# Substitutions in a nanobody designed against an L7ae-like protein

The target was the 50S ribosomal protein L7ae-like protein from Clostridiaceae.

Target sequence: MTDRLEGKKVVGLKQSIKAIRNNMDKKIYLAKDCDGKILKQIEDAADGRTLENIVYVDTMKELGTLCGIDVGATIAVVLHEQE

Starting nanobody, numbered sequentially along the chain: QVQLQESGGGLVQAGGSLRLSCAASGRTSSIDIYGWYRQAPGKEREFVATIILRVIVHYADSVKGRFTISRDNAKNTVYLQMNSLKPEDTAVYYCAAASLADIGGPPFSASAMAYWGQGTQVTVSS

Backbone model:
């Protein structure tokens, strides 16, 4: 059973990098068929922080479906909740 | 063009620890992915851990919480800290490396790795 991602999230590279840079990434979803340069941008945004919560989704199309959009998604980030 | 040399293997009792090292030399500036794989006699080589770039790490379920992969870019060396060792961890451990630019695919597959070390034996006695 495949449900959409729940909770507050951002979709797409620019918003996801911003979230990672601000340590707001509760969970990172990355499409396996994305450009390898995406991984370097994620690393740069982490600024030395180890990333162990990445969930890989087989394709950008599948990740788009999980995000509830009609197009593919390279990356999505589920955000930490406000207190 | 990249040479990998493992070290740090040996005999250890169950519950013990070992730290493996993988020294990379040659044209290493393009290497983005390092991994550890292991092979017991009569079995296929299996994934243990990978580090992508500097901070992105993944582990096989059988080693999560016990093994830690890390990298020292200044020394071109990758480490595998192995704690709480079990007899089933007995195997030849191989270091492997690849470039993201060359493979473009999943970073965990052994078939995606371009360079391999000669292996170092780890034996865990009960």
């Amino acid at each position: 059973m495949t449900d959409r991602l729940e909770g507050k999230k951002v979709v797409g590279l620019k918003q996801s990098i911003k979230a990672i840079r601000n340590n707001m990434d509760k969970k990172i979803y990355l499409a396996k068929d994305c450009d390898g340069k995406i991984l370097k941008q994620i690393e740069d945004a982490a600024d030395g922080r180890t990333l162990e919560n990445i969930v890989y989704v087989d394709t950008m199309k599948e990740l788009g479906t999980l995000c509830g959009i009609d197009v593919g998604a390279t990356i999505a980030v589920v955000l930490h909740e406000q207190e | 063009q990249v040479q990998l040399q493992e070290s740090g293997g040996g005999l250890v009792q169950a519950g013990g620890s070992l730290r493996l090292s993988c020294a990379a030399s040659g044209r290493t500036s393009s290497i983005d992915i390092y991994g550890w794989y292991r092979q017991a006699p009569g079995k296929e080589r299996e994934f243990v851990a990978t580090i992508i770039l500097r901070v992105i790490v993944h582990y096989a379920d059988s080693v999560k919480g016990r093994f830690t992969i890390s990298r020292d870019n200044a020394k071109n060396t990758v480490y595998l800290q192995m704690n709480s060792l079990k007899p089933e961890d007995t195997a030849v451990y191989y270091c492997a490396a690849a470039s993201l630019a060359d493979i473009g695919g999943p970073p965990f597959s052994a078939s995606a790795m371009a360079y391999w070390g000669q292996g170092t034996q780890v034996t865990v006695s009960s």

All structures and binding outcomes described here were computed, and none was measured in an experiment.

1. The first mutant combined H58->G in CDR2 with L100->H in CDR3 and was a far poorer predicted binder than the starting design. Binder H58 had rested against target Y56 and hydrogen-bonded to it, while binder L100 had touched target L39. The mutant could not be placed reliably on the target. Removing one side chain and making the other more polar may both have hurt. The starting design remained the template, the best design so far and the basis for the next mutant.

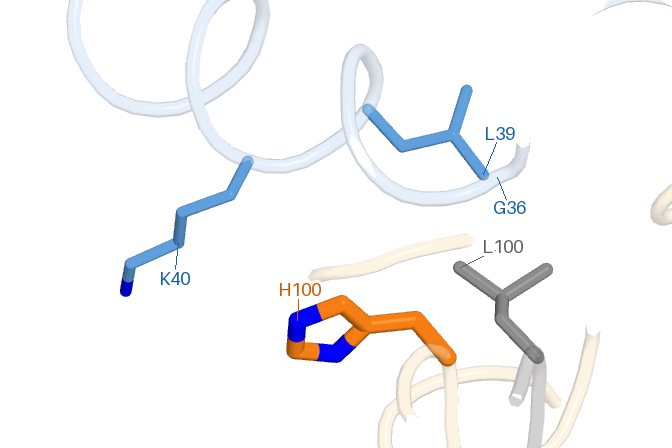
L100->H near target G36, L39 and K40, with the old side chain in gray, the new one in orange and target residues in blue. Each close-up shows one of several predicted models, with close polar atoms joined by dashes; the text counts only contacts that most of the models share.

2. With P106->L and P107->D in CDR3, predicted binding was greatly improved. Neither proline had held a lasting contact. The new L106 lay against target K32, L39 and Y56 and formed a main-chain hydrogen bond with K32, while binder D107 found no regular partner. Leucine offers a hydrophobic side chain and the backbone NH that proline lacks, which plausibly helped, although replacing P107 may also have let the loop adjust. This mutant became the template.

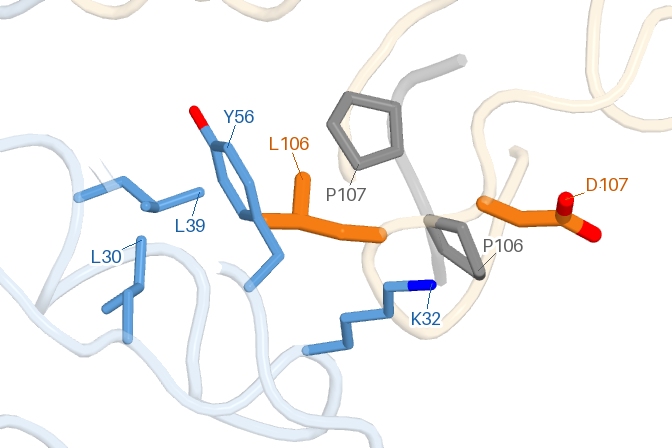
P106->L and P107->D beside target L30, K32, L39 and Y56.

3. The predicted effect of I52->V with V57->L was strongly negative. Binder I52 had only grazed target L39 and E43, and valine made no consistent contact. Binder L57 retained the interactions of valine with target T50, L51, E52 and Y56. Neighboring contacts shifted, but these modest changes did not explain so large a drop. The template was kept.

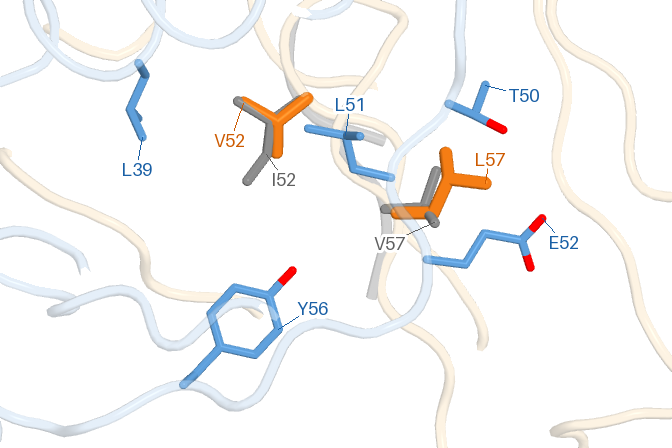
V57->L and I52->V with target L39, T50, L51, E52 and Y56.

4. Pairing V55->N with V57->L left predicted binding essentially unchanged. Binder N55 gave up the packing of valine against target E43, G48 and T50, but hydrogen-bonded to the backbone of target R49. Both substituted positions kept their main-chain bonds to target L51, while position 57 lost its bond to target Y56. Gains and losses appeared to balance, and neither substitution was adopted.

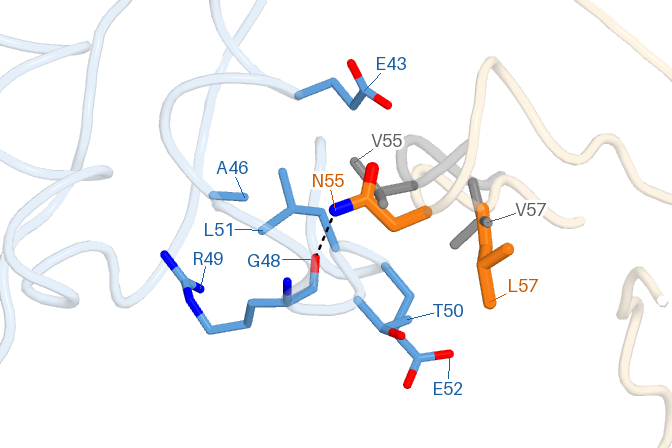
V55->N and V57->L beside target E43 and the loop from G48 to E52.

5. The mutant carrying I56->V and H58->Y was a much poorer predicted binder. In the template, I56 lay against target L39 and I42, and H58 against target Y56. No dependable bound arrangement emerged for the mutant. Valine may have underfilled the hydrophobic patch, or the larger tyrosine may have crowded its neighbor, but the effects could not be separated. The template stood.

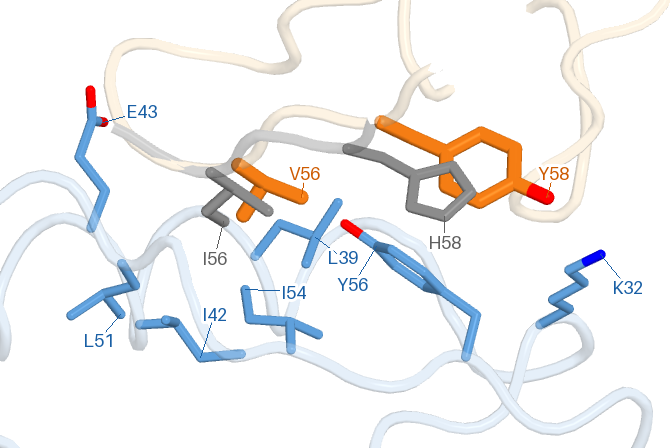
I56->V and H58->Y among target residues including L39, I42, L51 and Y56.

6. Predicted binding was improved by V55->N, V57->L and G105->R together. Binder N55 hydrogen-bonded to the backbone of target G48, and binder L57 stayed against target T50 and E52. Where glycine had merely brushed target K32, R105 lay along it and reached target D58, forming a salt bridge and a hydrogen bond to its backbone. Only the arginine distinguished this design from mutant 4, so it accounted for the gain in this background, probably by pairing with the acidic residue. All three substitutions entered the template.

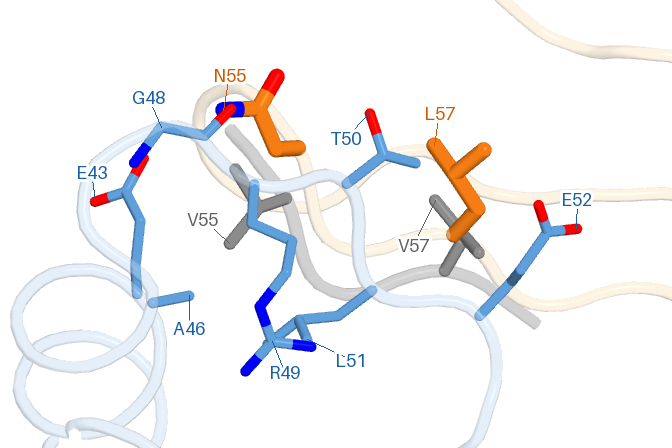
V55->N and V57->L with target E43, A46 and G48 through E52.

7. Introducing N55->L and L106->W sharply reduced predicted binding. Binder L55 touched target E43 and G48, but its side chain could not replace the hydrogen bond of asparagine. Binder W106 still met target K32, L39 and Y56, yet lost both the contact with target L30 and the main-chain bond to K32. The indole may have been too bulky to sit as leucine had. Both substitutions were discarded.

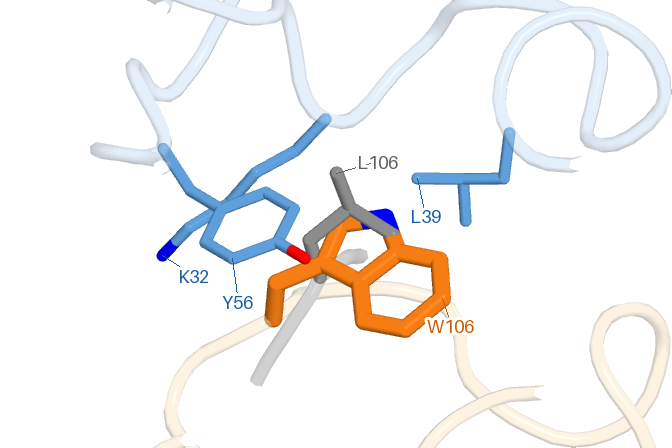
L106->W near target K32, L39 and Y56, with the old binder superimposed on the new pose.

8. For N55->E with L57->V, the predicted effect was negative. Binder V57 made the same contacts as leucine. Binder E55 hydrogen-bonded to target T50 but lost the bond to the G48 backbone, and several packing contacts elsewhere disappeared. A carboxylate cannot donate a hydrogen bond as an amide does, and its charge may have been unwelcome near target E43. The template did not change.

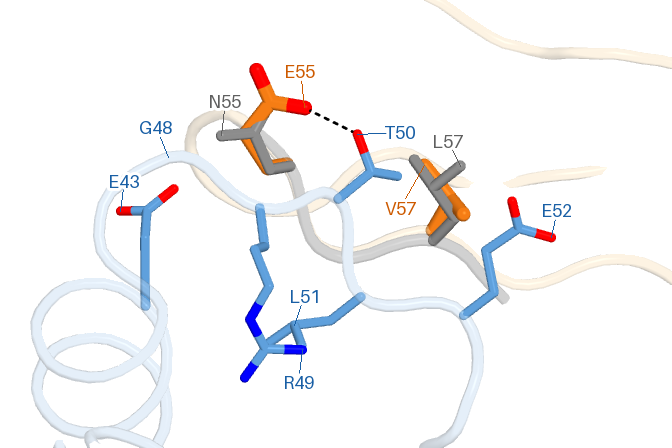
N55->E and L57->V facing target E43 and G48 through E52.

9. Together, I52->V, N55->V and R105->K gave a poorer predicted binder. Binder V52 scarcely reached target L39, and binder V55 traded the hydrogen bond to target G48 for packing. Binder K105 kept the positive charge but no longer engaged target D58. This suggested that the reach and branched tip of arginine mattered, though the loss could not be assigned to one substitution. None was carried forward.

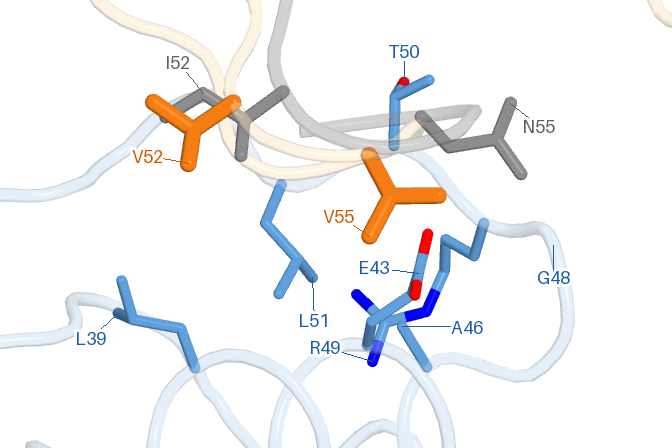
N55->V and I52->V with target L39, E43, A46 and G48 through L51.

10. After L53->I, R105->T and L106->V, predicted binding was about the same. Binder I53 kept target K40 and E43 but lost L39. Binder T105 gave up target D58, instead hydrogen-bonding to the K32 backbone and touching D33 and C34. Binder V106 preserved the contacts of leucine and added a main-chain bond to target C34. These new bonds may have offset the missing salt bridge. The template was retained.

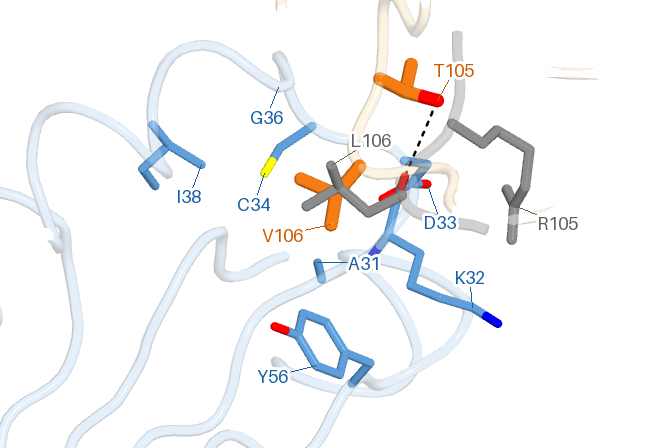
L106->V and R105->T near target residues including K32, D33, C34 and Y56.

11. The combination of I52->V and A112->N had a roughly neutral predicted effect. Shortening binder residue 52 loosened its contact with target L39, while binder residue 112 had no lasting contact in either form. Valine at 52 thus seemed tolerable here, a caution against blaming it alone for mutants 3 and 9. The template stayed in place.

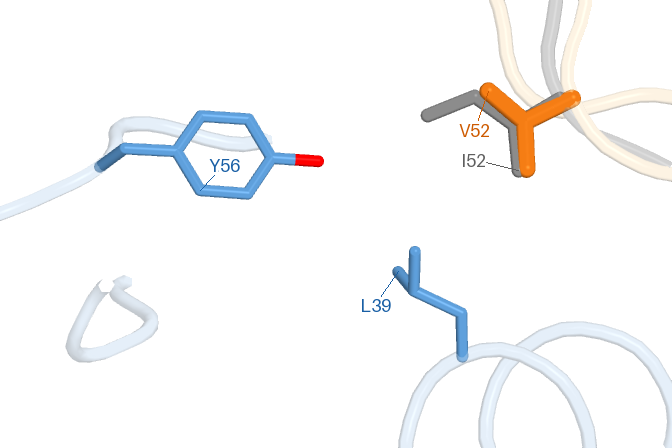
I52->V with target L39 and Y56.

12. Predicted binding was greatly reduced by L53->E, R54->Y and L106->E. Binder L53 had covered target L39, K40 and E43, binder R54 had formed a salt bridge with E43, and binder L106 had nestled among target L30, K32, L39 and Y56. The mutant's placement was too uncertain to yield contacts. Putting carboxylates against partly hydrophobic surfaces while removing a charge pair was a likely cause. The mutant was set aside.

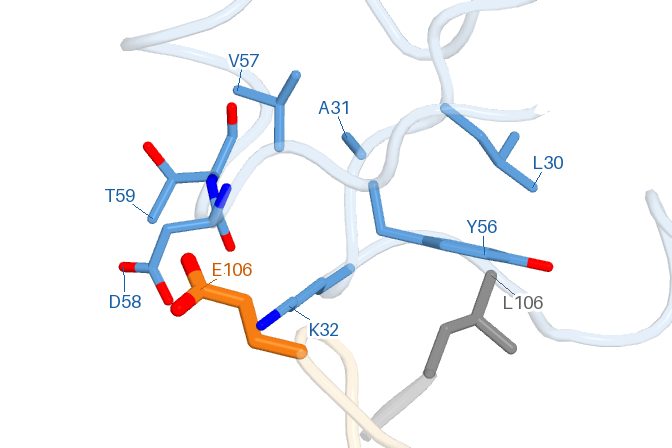
L106->E near target L30, K32, Y56 and D58, with the mutant superimposed on the earlier design's pose.

13. The mutant with H58->N and A98->V was a better predicted binder. Histidine in the template had only rested against target Y56, whereas binder N58 also hydrogen-bonded to it. Binder residue 98 made no persistent contact before or after, but nearby L100 gained one with target G36. The amide may have suited the tyrosine better, or valine may have shaped CDR3 indirectly. Both substitutions joined the template.

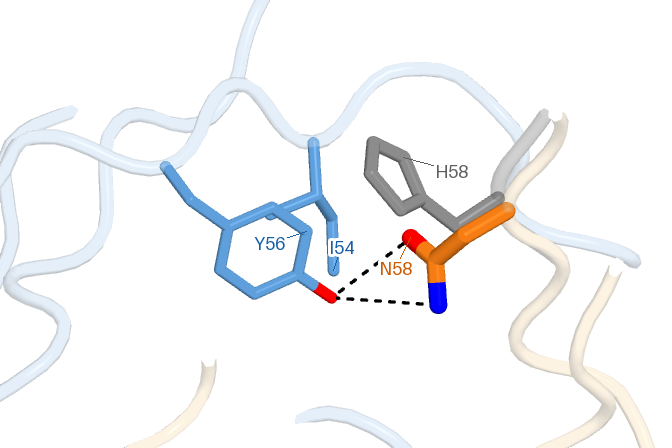
H58->N beside target I54 and Y56.

14. With D107->E and F108->Y, the predicted effect was negative. The longer binder E107 formed a salt bridge with target K32, and binder Y108 lay against target Y56 as phenylalanine had. Binder L100 lost its contact with target G36, but the contacts offered no clear explanation overall. A new salt bridge was no guarantee of a gain, and the template was kept.

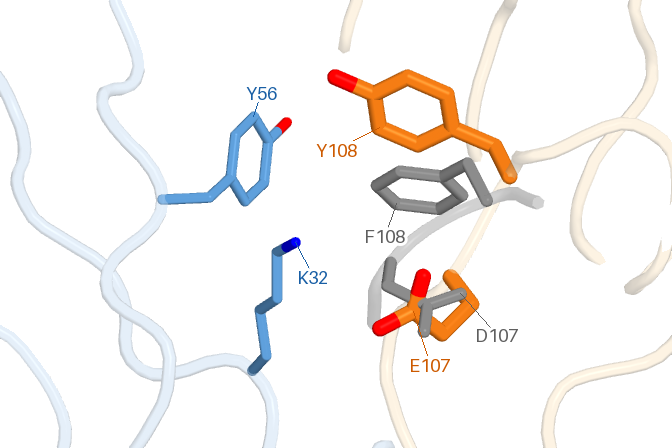
F108->Y and D107->E with target K32 and Y56.

15. Substituting N55->T and L57->A reduced predicted binding. Both binder positions kept their main-chain bonds to target L51. However, binder T55 hydrogen-bonded to target E43 in place of G48, and alanine no longer covered target T50 and E52. Binder I56 and L100 also lost contacts with the target helix. Backbone pairing apparently needed support from the side chains around it. Neither substitution was retained.

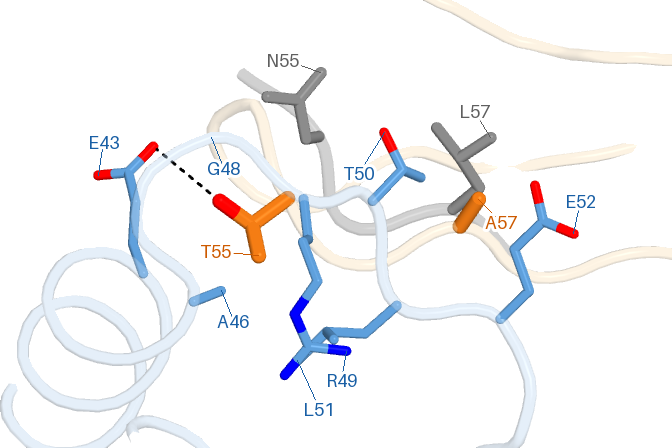
N55->T and L57->A alongside target E43, A46 and G48 through E52.

16. The combination of L53->R, L100->W and R105->Q produced a far poorer predicted binder. Binder R53 formed a salt bridge with target E43 but brought its positive charge close to target K40. Binder W100 gained target C34 and D35 while losing K40, and binder Q105 only skimmed target D58. Charge repulsion, added bulk and the lost arginine contacts may each have contributed. The template was left as it was.

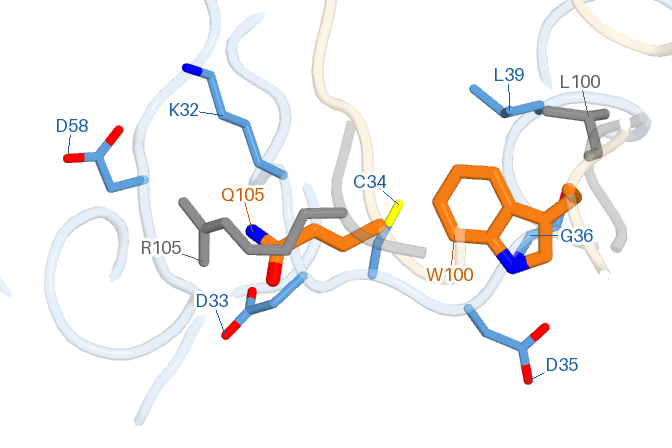
L100->W and R105->Q near target K32 through G36, L39 and D58.

The best design overall was mutant 13, a far better predicted binder than the starting nanobody, with a confidently modelled interface. It carried V55->N, V57->L, H58->N, A98->V, G105->R, P106->L and P107->D.

Final sequence: QVQLQESGGGLVQAGGSLRLSCAASGRTSSIDIYGWYRQAPGKEREFVATIILRNILNYADSVKGRFTISRDNAKNTVYLQMNSLKPEDTAVYYCAAVSLADIGRLDFSASAMAYWGQGTQVTVSS

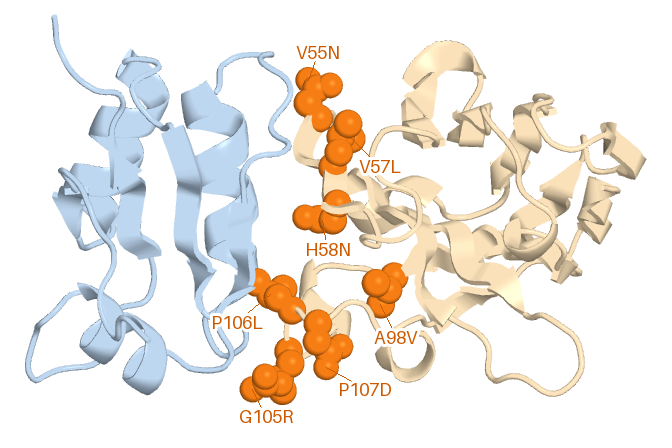
The final complex, with the target in pale blue, the binder in pale orange and side chains that differ from the start as orange spheres.

Against this target, the predictions favored a CDR2 that combined hydrophobic packing with backbone pairing. Binder L53 and I56 covered the target helix around L39, and binder R54 engaged target E43. The main chain at binder positions 55 and 57 bonded to target L51. Asparagine and leucine suited these positions, although a pair of valines did about as well. At binder position 58, the favored design placed a small amide where it could hydrogen-bond to target Y56.

In CDR3, the predictions favored a moderately sized aliphatic residue at 106, leucine or, in one combination, valine, seated among target L30, L39 and Y56 with its backbone bonded to K32. Arginine at 105 added a link to target D58, though threonine was tolerated alongside other changes. Binder L100 and F108 supplied hydrophobic contacts with the target helix and Y56, respectively.

The predictions disfavored designs with charged residues at binder position 53, glutamate at 55 or 106, tryptophan at 100 or 106, the original prolines at 106 and 107, or side chains trimmed to valine at 56, alanine at 57 or glycine at 58. Because these were all compared in combinations, each remained a warning sign whose individual effect was unknown.